Q: A histidine and a phenylalanine sit side by side in a loop of the target, a domain of Disks large-like protein 1 from Trichoplax sp. H2. Its sequence is: GPLGSQYLDIVLLRGSSGLGFSIAGGTDNPHFDNDTSIYITKVIPGGAAEADGRLKVYDTIVAVDDQLMEDVAHQVCVDALKSAGSEVKLRVKR

The starting minibinder is: QKKSKYEILFILLNRVIDKGEKALGSKLEKYKVKKIKGISGISFFEKIAKKLGLKIEDENFEEKIVEYFKENPEVFVILKSFITPLNQ

Predicted structure:
């Protein structure tokens, strides 16, 4: 409905401390029963996500650099995040 | 608006992961990473709490679970396997 999911596009600049968040989820490693979403579980102090300030725990990742992250295995998202360049575009659902 | 039970468990799991890593430190290097199938991360965490007779409202919830991990590091390694940090 009109009060449903909110989507944000967040661009992170990867520094020496990395993107600075943790994830859980995916089709092969669900975080919640019957939910394949990839959740932000932590915003790590000192990293890019904290410096940007917009990412929140419990957000779900729906795209990394326009690669869709809905209904993918956990490692697919990990690999996408690791192989993205110094400028990483995230679309998150809140 | 009140946080759901699952949102509260999500927060507690994150805190317990942090505290467990601090409490166990390099001791975890001896334990082989083992993933388990057929259970979600939150359900696995709930099963640990239930085994210990803990409810999310208990004031010492985090401390008692971390004490359990000190005696059962292999269980903590399984819990950690649900989480991937992107810190590089």
């Amino acid at each position: 409905g009109p009060l449903g999911s909110q989507y944000l596009d967040i661009v992170l600049l990867r520094g020496s401390s990395g993107l600075g968040f943790s994830i859980a989820g995916g089709t092969d490693n669900p975080h919640f029963d019957n939910d394949t979403s990839i959740y932000i579980t932590k915003v790590i102090p000192g990293g890019a996500a904290e410096a940007d300030g917009r990412l929140k725990v419990y957000d779900t990742i729906v795209a990394v650099d326009d690669q869709l992250m809905e209904d993918v295995a956990h490692q697919v998202c990990v690999d996408a995040l690791k192989s993205a360049g110094s400028e990483v575009k995230l679309r998150v659902k809140r | 608006q009140k946080k759901s039970k699952y949102e509260i468990l999500f927060i507690l799991l994150n805190r317990v992961i942090d505290k467990g890593e601090k409490a166990l430190g390099s001791k975890l290097e001896k334990y082989k990473v083992k993933k388990i199938k057929g259970i979600s991360g939150i359900s696995f965490f709930e099963k640990i709490a239930k085994k210990l007779g803990l409810k999310i409202e208990d004031e010492n919830f985090e401390e008692k679970i971390v004490e359990y991990f000190k005696e059962n590091p292999e269980v903590f390694v399984i819990l950690k396997s649900f989480i991937t940090p992107l810190n590089q």

How do they meet?

A: Every structure and outcome here is computed, and none is measured. The binder's first helix and a nearby stretch lie against that pair, target His31 and Phe32, while its tail pairs with a target strand.

Q: The first step mutates the binder's phenylalanine 10 to tyrosine, leucine 28 to glutamate and lysine 37 to glutamate. How does it stack up against the start?

A: Ahead in predicted binding, so it becomes the running best. Tyr10, in the first helix, keeps packing against target His31 and adds a hydrogen bond to it, plausibly through the new hydroxyl. Glu28 makes no steady contact. Glu37 sits near the like-charged target Asp28, but binder Lys35 gains a salt bridge there. No mutation earns sole credit.

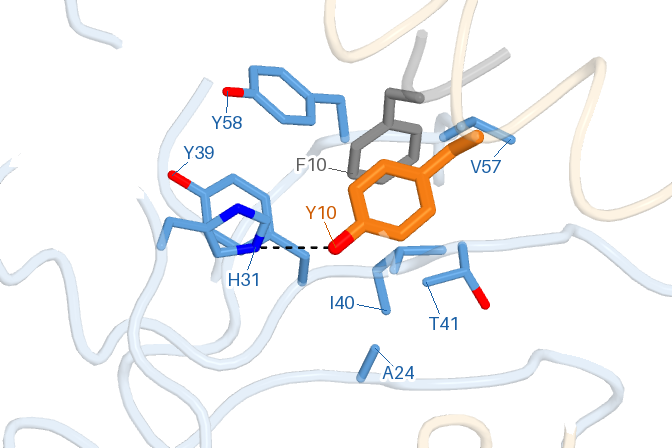
Phenylalanine 10 to tyrosine near target His31, Thr41 and Tyr58, with the old side chain gray, the new orange and target residues blue. The close-ups each come from a single predicted structure, whose polar contacts are dashed; the text counts only contacts that most of the models share.

Q: Is binding worse or better with tyrosine 10 to alanine, asparagine 14 to arginine, aspartate 18 to glutamine and glutamine 88 to tyrosine?

A: Far worse, by prediction. Ala10 loses target His31 and Thr41, Arg14 trades a hydrogen bond to target Thr41 for one to Tyr58, and neutral Gln18 drops the salt bridge with target Lys42. These losses apparently outweigh Tyr88's new contacts at the tail.

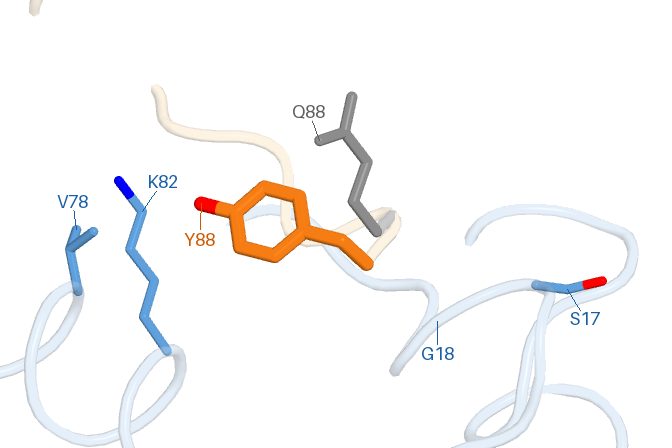
Glutamine 88 to tyrosine near target Ser17, Gly18, Val78 and Lys82.

Q: Could leucine 13 to isoleucine, glutamate 29 to lysine, serine 43 to glutamate and glycine 53 to aspartate cost some grip?

A: No, the modelled grip tightens, and all four carry forward. Only Glu43, in the second helix, touches the target steadily. It reaches Phe32, which the shorter serine does not, and that may contribute.

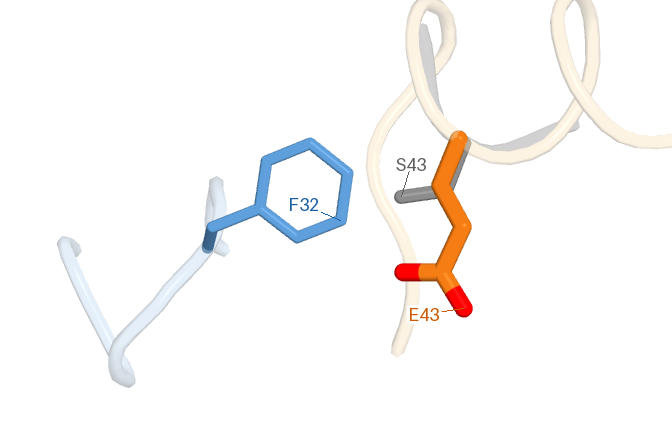
Serine 43 to glutamate beside target Phe32.

Q: Do glycine 38 to serine, glutamate 46 to leucine and phenylalanine 82 to leucine impair binding?

A: Yes, predicted binding is badly impaired. Ser38 keeps its backbone bond to target Asp28 and Leu46 gains target Phe32, but Leu82 only grazes target Asn29, where the ring rested. That lost packing may matter.

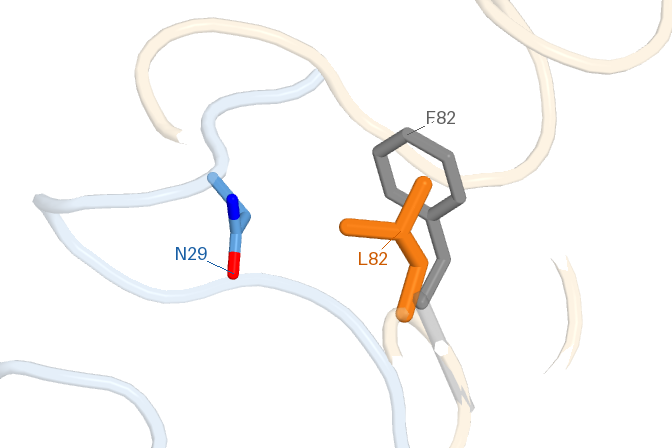
Phenylalanine 82 to leucine beside target Asn29.

Q: With asparagine 14 to phenylalanine, lysine 35 to methionine, isoleucine 36 to arginine and phenylalanine 82 to tyrosine, would binding get stronger?

A: No, it is expected to weaken sharply, and no reliable bound structure emerges. Phe14 cannot supply asparagine's hydrogen bond to target Thr41, nor Met35 lysine's salt bridge to target Asp28, so either could contribute.

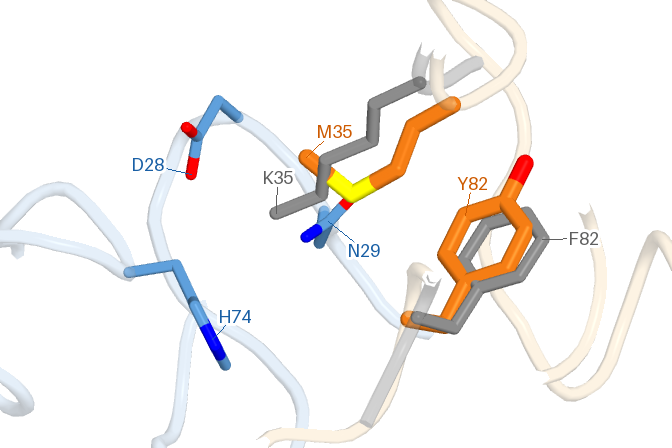
Phenylalanine 82 to tyrosine and lysine 35 to methionine, with target Asp28, Asn29 and His74.

Q: How do glutamate 7 to lysine, isoleucine 39 to valine and phenylalanine 82 to tyrosine compare with the running best?

A: They fall behind in predicted binding. Lys7 still touches target Val57, and Val39 and Tyr82 still meet target Asn29. Binder Ser40 loses its backbone bond to target Pro30, but the contacts offer no clear cause.

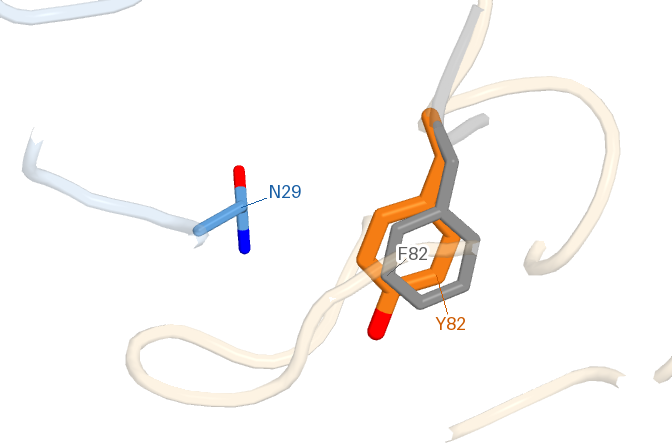
Phenylalanine 82 to tyrosine beside target Asn29.

Q: Does binding get worse or better with leucine 9 to methionine, isoleucine 11 to alanine and serine 26 to glycine?

A: Better, the prediction says, making this the running best. None touches the target steadily, so the effect is presumably indirect. Binder Lys2 gains a salt bridge with target Asp33, and binder Tyr6 settles against target His31 and Tyr39.

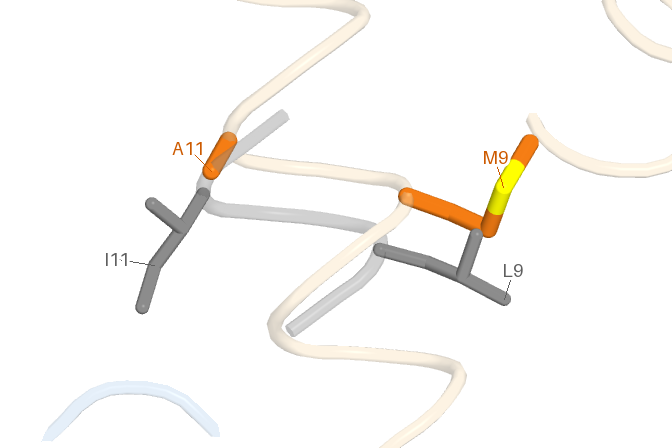
Leucine 9 to methionine and isoleucine 11 to alanine, with no target residue near enough to draw.

Q: Could lysine 3 to aspartate, isoleucine 39 to glutamine and leucine 86 to arginine loosen the grip?

A: Yes, the computed grip loosens greatly, leaving no trustworthy pose. Leu86 in the tail nestles among target Phe21, Ile23 and Leu81. Charged arginine suits such a greasy pocket poorly, making it the likeliest culprit.

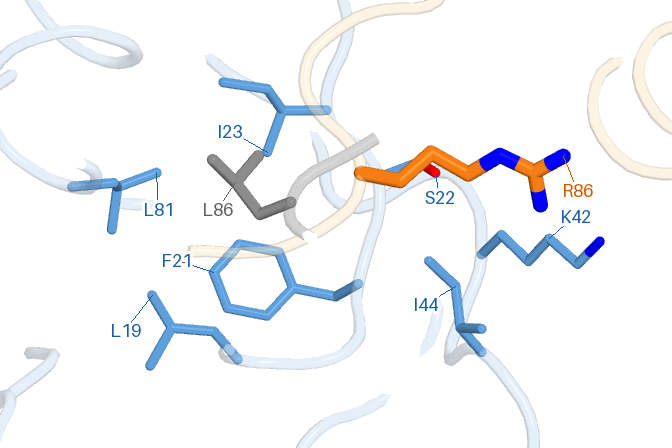
Leucine 86 to arginine, overlaid on the earlier pose, near target Phe21, Ile23 and Leu81.

Q: Does a step with tyrosine 6 to isoleucine, glycine 38 to asparagine, threonine 84 to tyrosine and asparagine 87 to lysine impair binding?

A: No, predicted binding stays about level, and the running best stands. Ile6 loses target His31 but keeps Tyr39 and Tyr58. Tyr84 gives up a hydrogen bond to target His74 and gains packing on Lys82. Asn38 and Tyr84 keep their backbone bonds, which may explain the tolerance, and Lys87 remains peripheral.

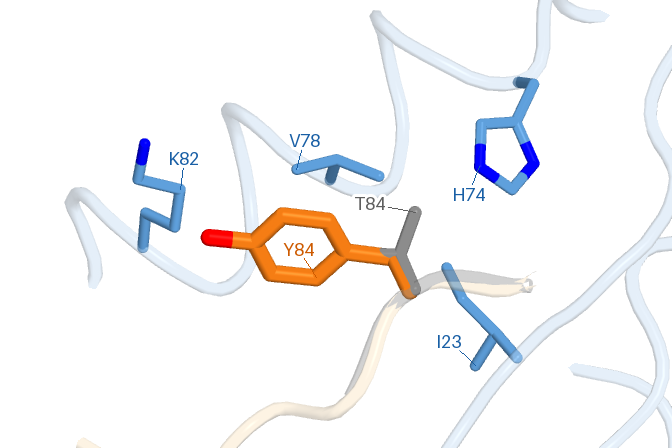
Threonine 84 to tyrosine among target Ile23, His74, Val78 and Lys82.

Q: Would tyrosine 10 to glutamine, isoleucine 39 to leucine and phenylalanine 82 to tyrosine strengthen binding?

A: No, it is predicted to weaken. Gln10 preserves the hydrogen bond to target His31 but not the packing on it or Ala24, suggesting that the ring matters too. Leu39 also loses its backbone bond to target Asn29, which Tyr82 still touches.

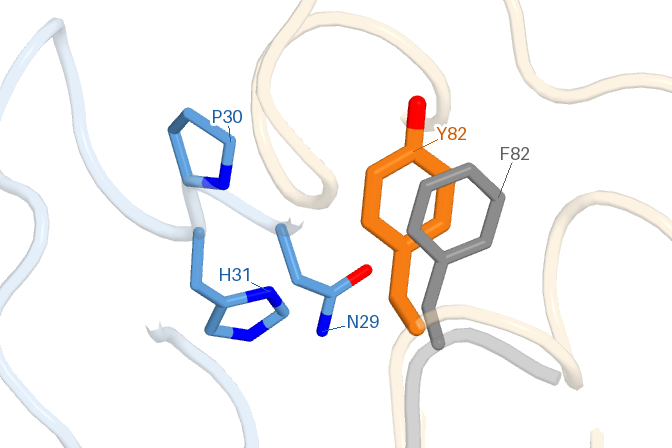
Phenylalanine 82 to tyrosine near target Asn29, Pro30 and His31.

Q: Where do glutamate 7 to aspartate, tyrosine 10 to lysine, asparagine 14 to leucine and isoleucine 36 to leucine stand against the running best?

A: Far behind in modelled binding. The pose shifts, and hydrogen bonds vanish between position 10 and target His31, position 14 and target Thr41, and position 36 and target Asn29. Both the helix and the loop seem to lose their anchors.

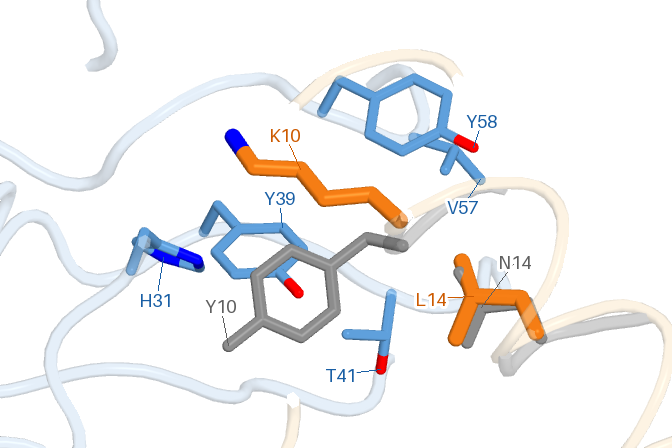
Tyrosine 10 to lysine and asparagine 14 to leucine, with the old binder overlaid on the new pose, near target His31, Tyr39 and Thr41.

Q: Is binding worse or better with lysine 2 to phenylalanine, tyrosine 10 to valine and isoleucine 36 to asparagine?

A: Much worse, as computed. Uncharged Phe2 forfeits the salt bridge to target Asp33, and small Val10 no longer reaches target His31. Asn36 keeps its backbone bond, so suspicion falls on the helix.

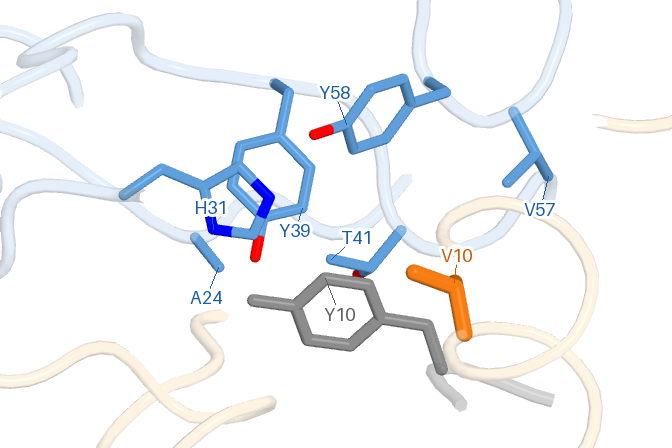
Tyrosine 10 to valine near target Ala24, His31, Thr41 and Val57.

Q: Could lysine 2 to arginine, phenylalanine 82 to methionine and asparagine 87 to serine cost some grip?

A: No, the predicted grip stays much as before, and the running best is kept. Arg2 preserves the salt bridge to target Asp33 and adds packing on Tyr58, while Ser87 stays peripheral. Met82 only brushes target Asn29, so losing that packing need not explain the earlier drop with Leu82.

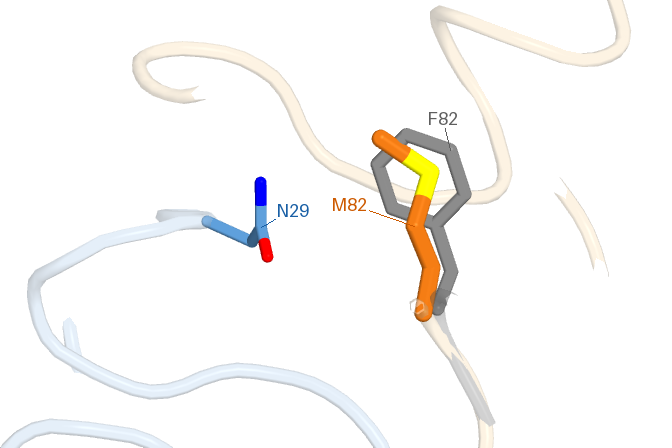
Phenylalanine 82 to methionine beside target Asn29.

Q: Do aspartate 18 to glutamate, isoleucine 39 to valine, isoleucine 83 to phenylalanine and glutamine 88 to aspartate impair binding?

A: Yes, severely in the prediction, with no dependable pose. Longer Glu18 might misplace the salt bridge to target Lys42, or bulky Phe83 might crowd the target strand, but the cause is unresolved.

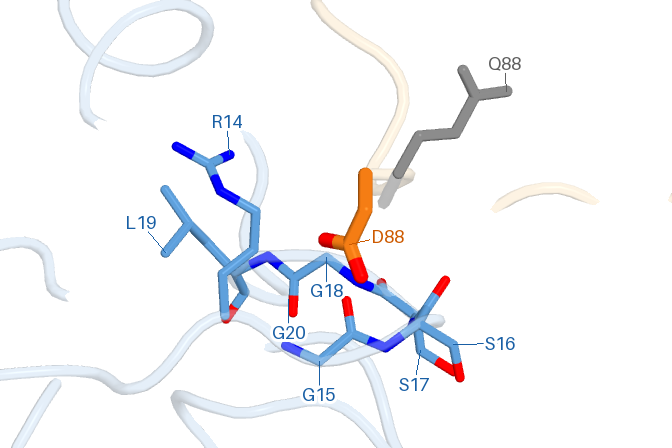
Glutamine 88 to aspartate, overlaid on the earlier pose, near target Arg14, Ser17, Gly18 and Leu19.

Q: With tyrosine 6 to histidine, glutamate 46 to lysine and leucine 86 to proline, would binding get stronger?

A: No, it is expected to be far weaker, and the binder finds no convincing placement. Leu86 forms backbone bonds with target Leu19, Gly20 and Phe21. Proline lacks an amide hydrogen, so it probably disrupts that pairing, besides filling the pocket poorly.

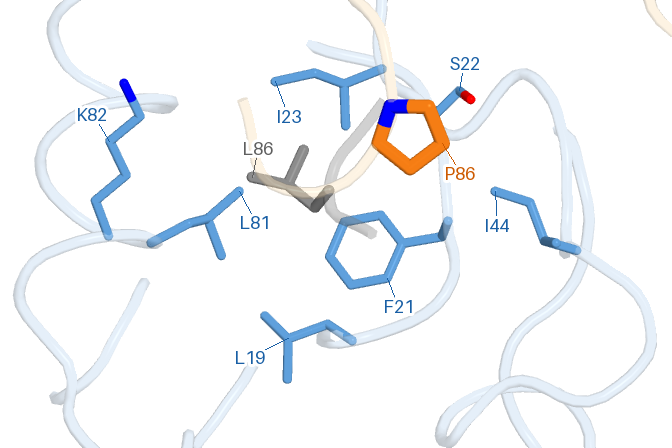
Leucine 86 to proline near target Leu19, Phe21, Ile23 and Leu81.

Q: How do lysine 3 to tryptophan, tyrosine 6 to glutamine, tyrosine 10 to threonine and glutamate 37 to leucine stack up?

A: Far behind the running best in predicted binding. Thr10 still hydrogen-bonds to target His31, but neither it nor Gln6 packs there, and Trp3 hardly meets target Tyr58. Leu37 removes the like-charge pairing with target Asp28, apparently too little to compensate.

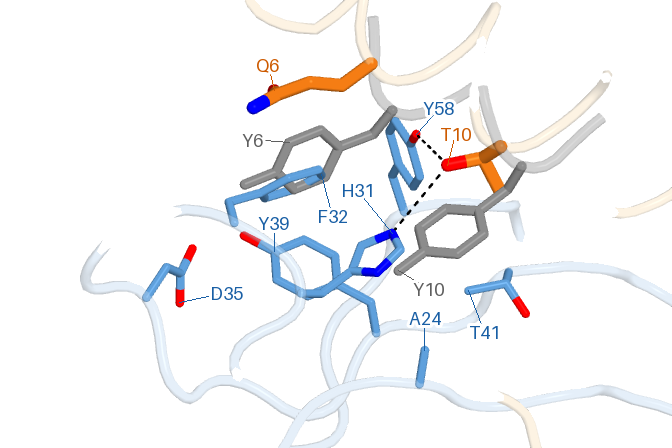
Tyrosine 10 to threonine and tyrosine 6 to glutamine near target His31, Phe32, Tyr39 and Thr41.

Q: Which design is best overall?

A: The one combining the first, third and seventh steps, which is predicted to bind far better than the start, with a confidently modelled interface: QKKSKYEIMYALINRVIDKGEKALGGKEKKYKVKKIEGISGIEFFEKIAKKLDLKIEDENFEEKIVEYFKENPEVFVILKSFITPLNQ

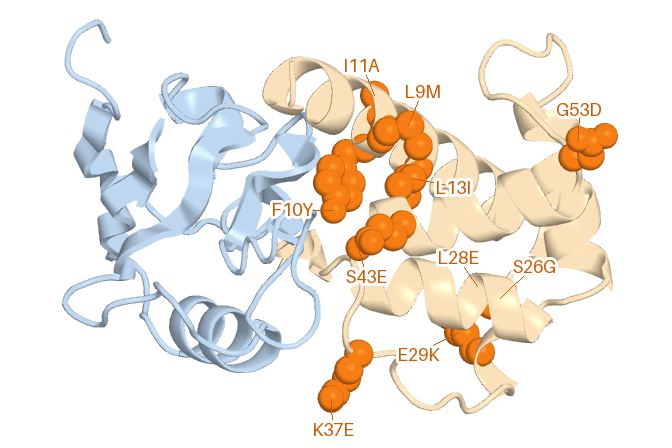
The final complex, target pale blue and binder pale orange, with side chains that differ from the start as orange spheres.

Q: What does this target want from a binder?

A: Mutations always come in groups here, so single-position advice is inference. Along the first helix, the predictions favor tyrosine at 10 to pack against and hydrogen-bond with target His31, asparagine at 14 for target Thr41, aspartate at 18 for target Lys42, and a positive charge at 2 for target Asp33. They favor a loop from 35 to 40 whose backbone bonds to target Asp28, Asn29 and Pro30, with Lys35 offering a salt bridge. In the tail, they favor strand pairing through 84 and 86, with leucine at 86 filling the hydrophobic pocket.

Positions 6, 38, 84 and 87 allow some variation, and 82 accepts methionine. The predictions argue against replacing Tyr10 with non-aromatic residues, putting charge or proline at 86, and disturbing Asn14, Asp18 or Ile39.